Q: The site on Ixodes acireductone dioxygenase (Fe(2+)-requiring) mixes oily side chains with charged ones and stretches of strand backbone. How does a minibinder cover such a surface while giving partners to the polar groups it takes out of water?

The target sequence is: MFRSLNFHLFFLKASSTEDGERELQSLMQQLGWYRKRDEIMDPNISMDKKTLQAMGGEHRHPDMEVRYIKQGACYFDVRDSQDRWVRIEVSAGDHIVLPPKIYHRFNPSIIKEVTVMCIIVPEGFTYTAEFRET

The starting binder is: MEEKSFEEIIEEAAEEVEEQMDDFRKRVRFEDDDEDEADRWMESQMEEIILRLIQNRKMSDSAAEELRARMRRASEEFREEFARRRR

Backbone model:
């Protein structure tokens, strides 16, 4: 089911974070995945250069990527079938699913408010990112 | 609590699909005016919303089939209208 998806923002119009959490729990149960950690991004606190480069670098990986926005809003950039950027805005209550091997980047420098993003991973997850050469 | 008719169940689900798709369109920005690419993204997202609604609302097979048929017709009408405006 989810392996055939290009990607999607499931329940983009959540009336509350409780609704968003319920939908995330349903997805996690279906996948057998779990919340590994939360990433907290504050636009008023400078991130170090290494972290910014790692997040902002265009990359891909063999695993499907699942992220949930617990608070705030942020942007995911993904490559379309013609290798052009598509920008996707996600906000509190939303989750986003990126299909395997799609090139993407995350730009924290354009975040406008404190944002909390939950990282959802499968059991035995091993990070294997392949950065795209520019 | 009133029992919902077959038609009411379908109409409520279809309204939610449309609301979710309207929100998705506002959140996604394409670099170019590539109608074929945009259509692929909208179709993929709509199918996922439909699948999740069928599951979450425990829709019968017949209700699910009618919802899919209704949304296919809506999708075709939207693409036709969009193409006319882009010419």
């Amino acid at each position: 089911m989810f392996r055939s998806l290009n990607f999607h923002l499931f329940f983009l119009k959540a009336s509350s974070t409780e609704d968003g959490e319920r939908e995330l729990q349903s997805l996690m149960q279906q996948l057998g995945w779990y919340r590994k950690r939360d990433e907290i991004m504050d636009p008023n606190i400078s991130m170090d250069k290494k972290t910014l480069q790692a997040m902002g670098g265009e990359h891909r990986h063999p695993d499907m990527e699942v992220r949930y926005i617990k608070q705030g809003a942020c942007y995911f950039d993904v490559r379309d079938s013609q290798d052009r950027w598509v920008r996707i805005e996600v906000s509190a209550g939303d989750h986003i699913v990126l299909p395997p091997k799609i090139y993407h980047r995350f730009n924290p420098s354009i975040i406008k408010e404190v944002t909390v993003m939950c990282i959802i991973v499968p059991e035995g997850f091993t990070y294997t990112a392949e950065f795209r050469e520019t | 609590m009133e029992e919902k008719s077959f038609e009411e169940i379908i109409e409520e689900a279809a309204e939610e699909v449309e609301e979710q798709m309207d929100d998705f369109r506002k959140r996604v920005r394409f670099e170019d005016d590539d109608e074929d690419e945009a259509d692929r993204w909208m179709e993929s997202q709509m199918e996922e919303i439909i699948l999740r609604l069928i599951q979450n609302r425990k829709m019968s097979d017949s209700a699910a089939e009618e919802l899919r048929a209704r949304m296919r017709r809506a999708s075709e009408e939207f693409r036709e209208e969009f193409a006319r405006r882009r010419r």

A: That depends on which side chain sits where, so each variant is compared with the parent sequence, the best binder up to that point. Every structure and binding effect here is a computational prediction, not a measurement.

Q: If the binder carried Q20N+R29P, would its binding get stronger?

A: No, it is predicted to weaken greatly. Binder Gln20, in the first helix, hydrogen-bonds to the backbone of target Leu12 and Lys13, while Arg29, in the binder's strand, pairs backbones with target Arg87. The variant has no reliable placement. Asparagine's shorter reach and proline's missing amide hydrogen are both plausible causes.

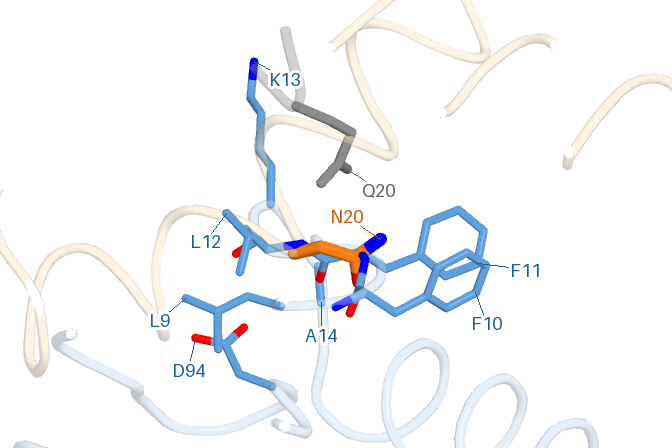
Q20N is overlaid on the parent pose near target Leu12 and Lys13, with the old side chain gray, the new one orange and target residues blue. Throughout, dashed lines are the polar contacts of just the one model drawn; only those that persist from model to model count as bonds in the text.

Q: Does F30I+E31K weaken or strengthen binding?

A: It weakens predicted binding sharply. Binder Ile30 still touches target Val86, but Lys31, in the following loop, loses glutamate's contacts with target Arg84 and Trp85. Binder Asp32 also loses its salt bridge to that arginine, suggesting that a positive charge unsettles this acidic loop.

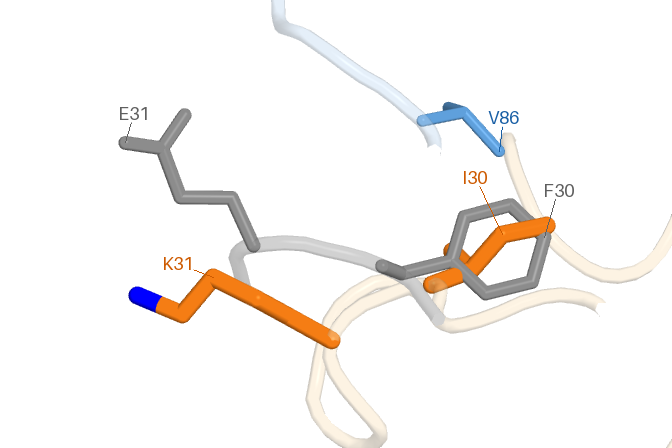
F30I+E31K is shown with target Val86, the parent binder overlaid on the new pose.

Q: Is binding enhanced by Q20S+E31M?

A: No, it is predicted to be much diminished. Binder Met31 keeps a backbone bond to target Trp85 and lies against target Trp85 and Arg87 instead of Arg84. Binder Ser20 makes no lasting contact, probably being too short to replace glutamine, though either mutation could contribute.

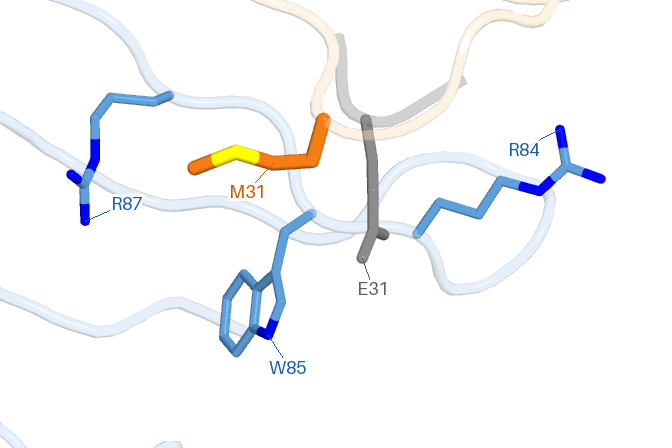
E31M is shown with target Arg84, Trp85 and Arg87.

Q: Would E37Q+R52K make binding stronger?

A: No, the prediction is weaker binding. In the binder's second helix, Gln37 trades glutamate's hydrogen bonds with target Ser81 for one with target Asp80. Binder Lys52 touches target Phe10 but lacks arginine's salt bridge to target Glu23. Relieving the repulsion between binder Glu37 and target Asp80 apparently does not cover these losses.

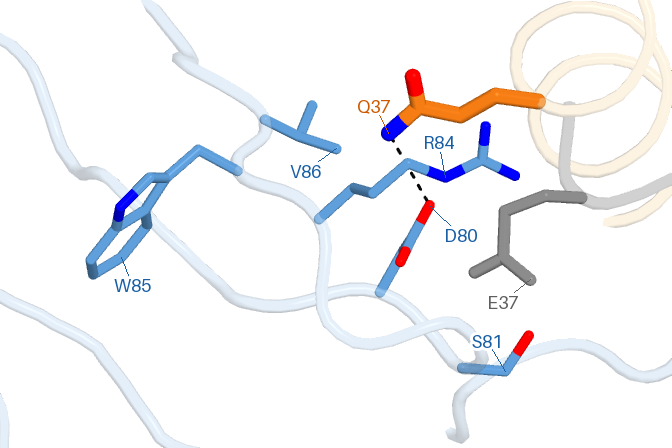
E37Q is shown near target Asp80, Ser81 and Arg84.

Q: Does Q20Y+E37N weaken or strengthen binding?

A: It weakens greatly in the prediction. Binder Tyr20 rests on target Leu12 without glutamine's bonds to the backbone, and binder Asn37 bonds to target Asp80 and Arg84 instead of Ser81. The new contacts seem poor substitutes for the original hydrogen bonds.

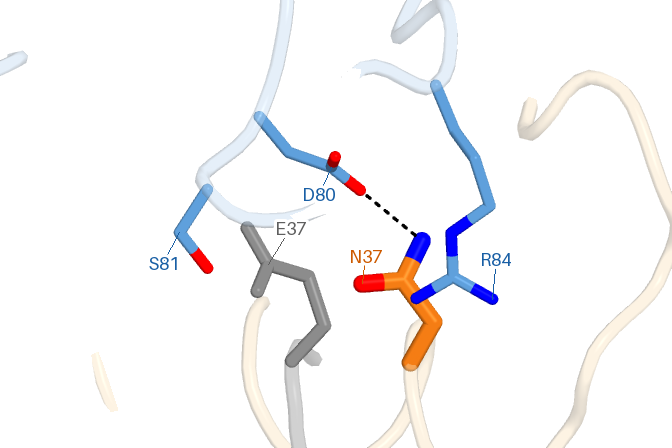
E37N is shown with target Asp80, Ser81 and Arg84.

Q: Is binding enhanced by E31K+D34F?

A: No, computed binding is diminished. Binder Lys31 only grazes target Trp85, losing the backbone pairing. Binder Phe34 still lies against target Arg84 but cannot form aspartate's salt bridge. Both mutations remove negative charge beside that arginine, a likely cost.

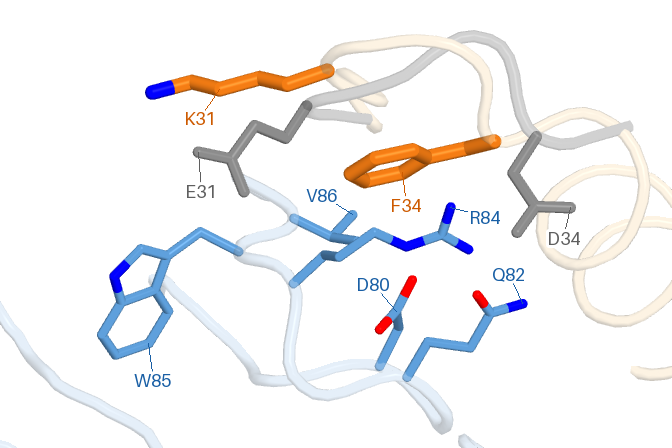
E31K+D34F is shown near target Arg84, Trp85 and Val86.

Q: If the binder carried Q20A+W41Y, would it bind more strongly?

A: No, it is expected to bind more weakly. Binder Ala20 loses glutamine's contacts. In the second helix, binder Trp41 covers target Phe7, Val78, Val86 and Ile88, whereas tyrosine sits against only target Leu9. The smaller ring probably cannot span this hydrophobic patch, though its effect is not isolated.

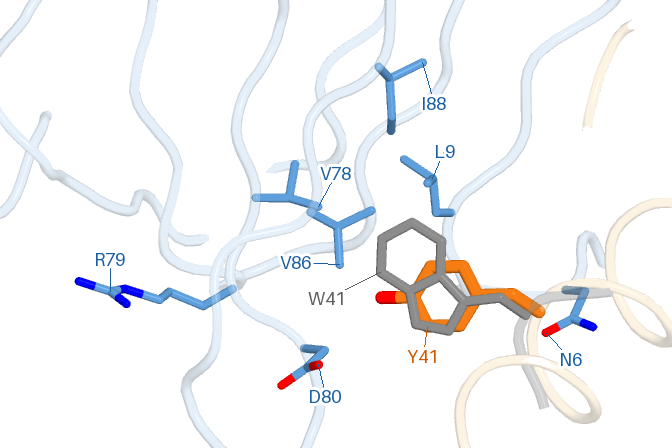
W41Y is shown near target Leu9, Val78, Val86 and Ile88.

Q: Does V28I+S44N weaken or strengthen binding?

A: It strengthens predicted binding, and both mutations enter the parent sequence. In the binder's strand, Ile28 leans on target Val86 where valine meets target Ile88. Binder position 44 only brushes target Phe7, before and after. A larger branched side chain may fit better, but the contacts do not clearly explain the gain.

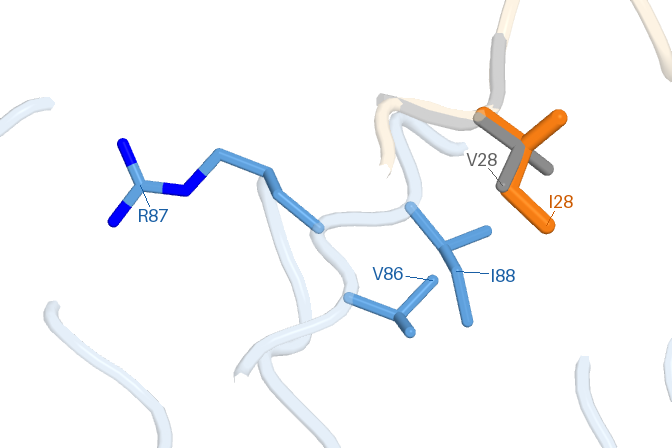
V28I is shown with target Val86, Arg87 and Ile88.

Q: Is binding enhanced by Q20M+R27Y?

A: No, it is predicted to fall steeply. Binder Arg27, at the end of the first helix, pairs backbones with target Glu89, hydrogen-bonds to target Ser91 and forms a salt bridge with target Asp94. Tyrosine lacks that charge, and methionine lacks the amide of binder Gln20. No dependable bound structure emerges, so blaming those polar losses is an inference.

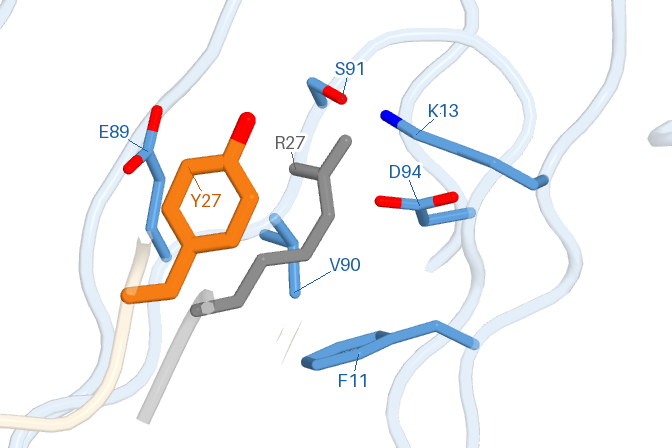
R27Y is overlaid on the parent pose near target Glu89, Ser91 and Asp94.

Q: Would E37D+R52L give stronger binding?

A: No, modelled binding is far weaker. In the parent, binder Glu37 bonds to target Ser81, and binder Arg52 touches target Phe10 and Leu27 while pairing with target Glu23. Aspartate shortens the first reach and leucine removes the second charge. Either may matter, but the variant's position on the target is too uncertain to tell.

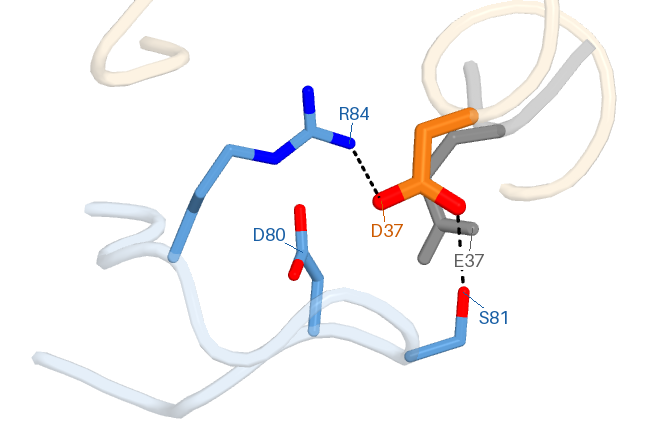
E37D is shown with target Asp80, Ser81 and Arg84.

Q: Does W41Q+N56K weaken or strengthen binding?

A: It weakens predicted binding severely. Of tryptophan's broad footprint, binder Gln41 keeps only target Phe7. Farther along the helix, binder Lys56 loses asparagine's hydrogen bonds to target Glu23 and Ser26 and hardly reaches the surface. Uncovering the hydrophobic patch is a likely cause, although the mutations come together.

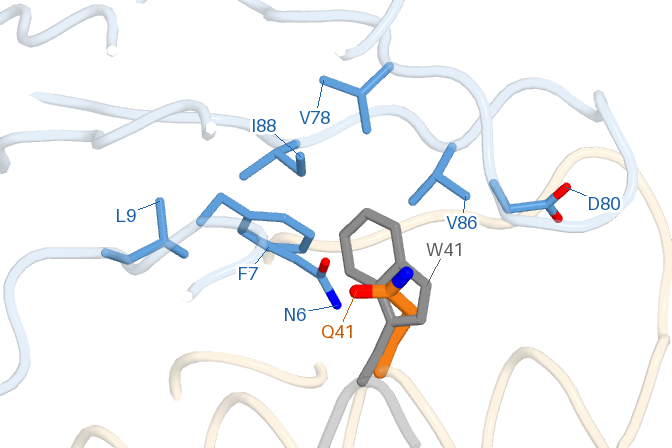
W41Q is shown near target Phe7, Leu9, Val78 and Val86.

Q: Is binding enhanced by I49L+N56K?

A: Yes, it is enhanced in the prediction, and this becomes the parent sequence. Binder Leu49 reaches target Phe10, where isoleucine has no stable contact, and binder Lys56 now forms a salt bridge with target Glu23. The same lysine appears in the preceding variant, so its value seems to depend on its surroundings, here with binder Trp41 intact.

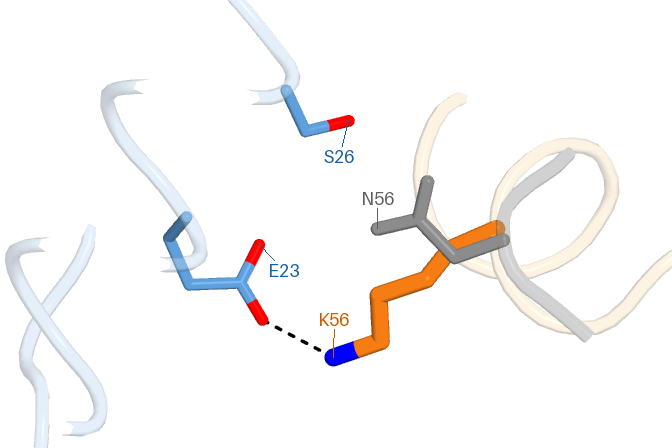
N56K is shown with target Glu23 and Ser26.

Q: If the binder carried R29H+L51F, would binding get stronger?

A: No, it is predicted to stay about the same, so the parent sequence stands. Binder His29 keeps the backbone bond to target Arg87, which needs no arginine side chain. Binder Leu51 scarcely meets target Asn6, while phenylalanine reaches target Met1, Phe2 and Arg3, with no evident net benefit.

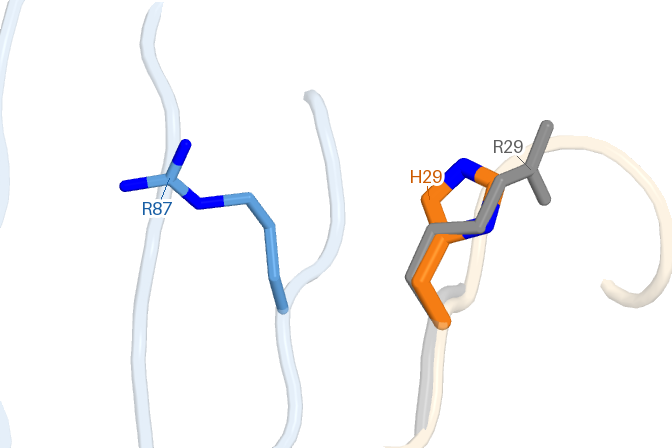
R29H is shown with target Arg87.

Q: Does E37D+K56Q weaken or strengthen binding?

A: It weakens computed binding greatly. Binder Asp37 leaves target Ser81 and pairs with target Arg84, while binder Asp32 loses its own bridge to that arginine, perhaps through competition. Binder Gln56 keeps a hydrogen bond to target Glu23 but gives up the charge pairing.

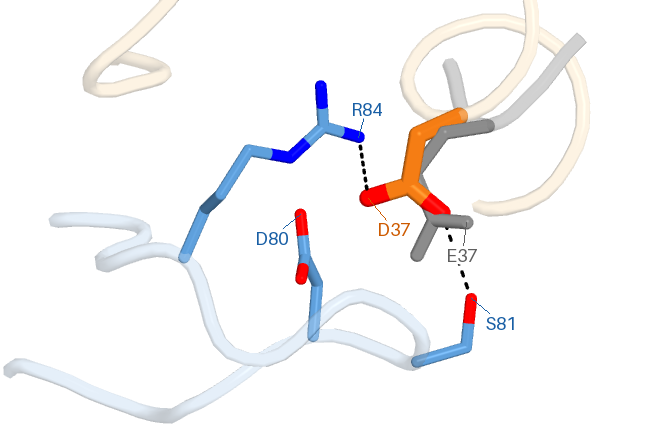
E37D is shown beside target Asp80, Ser81 and Arg84.

Q: Is binding enhanced by E48M+R52Y?

A: Yes, predicted binding is enhanced, and both mutations join the parent sequence. Binder Met48 gives up glutamate's hydrogen bond to target Asn6 and nestles among target Phe2, Leu5, Phe7 and Phe10. Binder Tyr52 loses arginine's bond to target His95 but keeps target Phe10 and Leu27, adds target Phe2, Leu12 and Gln30, and hydrogen-bonds to target Glu23 and Ser26. Together they plausibly bury more oily surface while satisfying its polar rim.

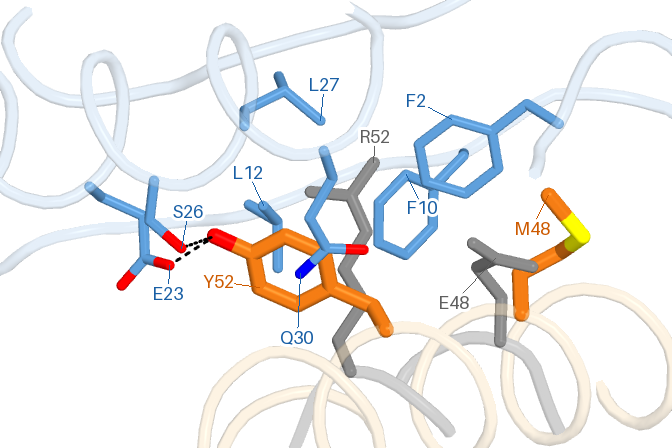
E48M+R52Y is shown near target Phe2, Phe10, Glu23, Ser26 and Leu27.

Q: Would A13S+Q55G make binding stronger?

A: No, it is expected to stay about level, and neither mutation is kept. Binder position 13 has no persistent contact either way. Binder Gln55 lies against target Met1 and Gln30, and glycine merely skims the latter, suggesting that this packing contributes little.

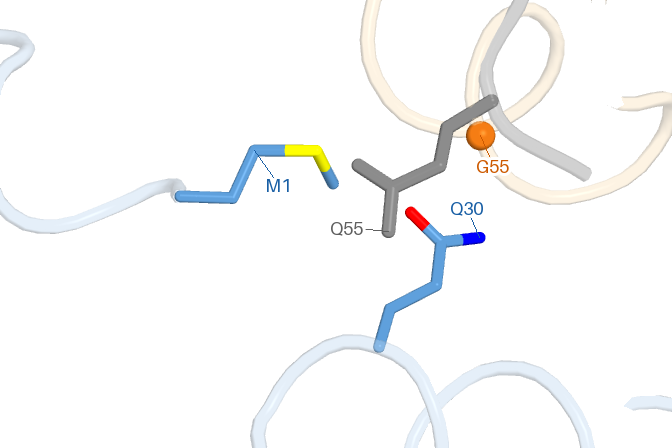
Q55G is shown with target Met1 and Gln30.

Q: Does D23V+F30N weaken or strengthen binding?

A: It weakens predicted binding drastically. Binder Asp23 sits against target Lys13, and binder Phe30 against target Val86. The variant has no trustworthy pose, but it removes an acid beside a base and makes a hydrophobic contact polar, either of which could be responsible.

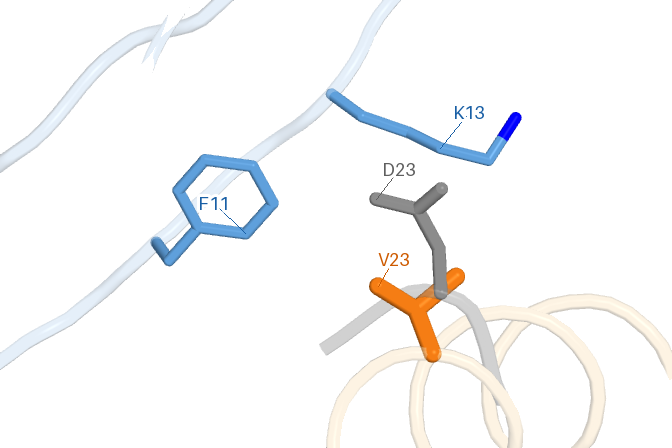
D23V is overlaid on the parent pose near target Phe11 and Lys13.

Q: Is binding enhanced by E19R+R70L?

A: No, it is essentially unaltered in the prediction, and the parent sequence stays. Binder Glu19 only glances off target Lys13, and arginine there makes no stable contact. Binder position 70, in the third helix, has none before or after. Contacts shift elsewhere without apparent net effect.

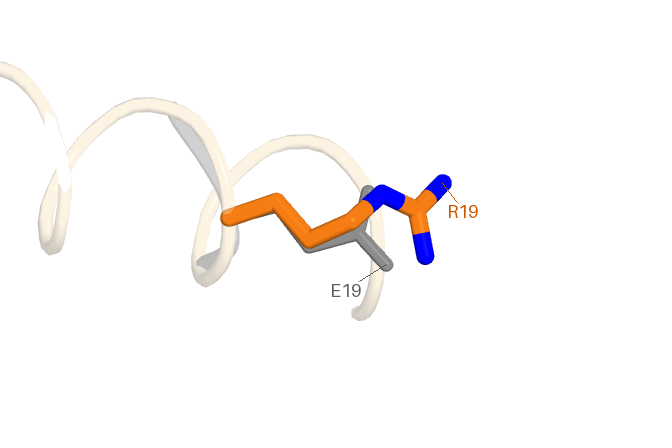
E19R is shown with no target residue close enough to draw.

Q: Which design is best overall?

A: The one carrying V28I+S44N+E48M+I49L+R52Y+N56K. It is predicted to bind far better than the start, with a confidently modelled interface.

Its sequence is: MEEKSFEEIIEEAAEEVEEQMDDFRKRIRFEDDDEDEADRWMENQMEMLILYLIQKRKMSDSAAEELRARMRRASEEFREEFARRRR

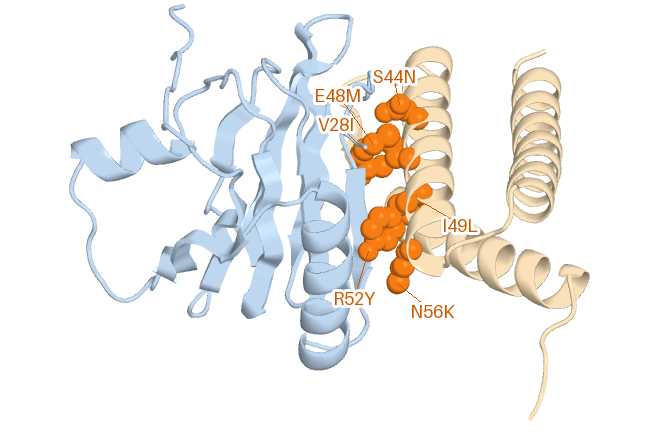
The final complex shows the target in pale blue and the binder in pale orange, with side chains that differ from the start as orange spheres.

Q: What does this target want from a binder?

A: The predictions favor a second helix with large hydrophobic side chains: binder Trp41 over target Leu9, Val78 and Val86, and binder Met48, Leu49 and Tyr52 around target Phe10. At the rim, binder Tyr52 and Lys56 give target Glu23 polar partners, and in the final model binder Asn44 bonds to the backbone of target Asn6 and His8.

They also favor polar groups with enough reach: binder Gln20 for the target backbone at Lys13, binder Arg27 for target Asp94, and binder Glu37 for target Ser81. The binder's strand pairs with target Arg87, sets Ile28 and Phe30 against target Val86, and leads into an acidic loop whose Glu31, Asp32 and Asp34 surround target Arg84.

Since the mutations come in pairs, individual roles remain inferences. Still, the predictions argue against replacing binder Gln20 or Glu37, shrinking its Trp41, putting proline in its strand or adding positive charge to that loop.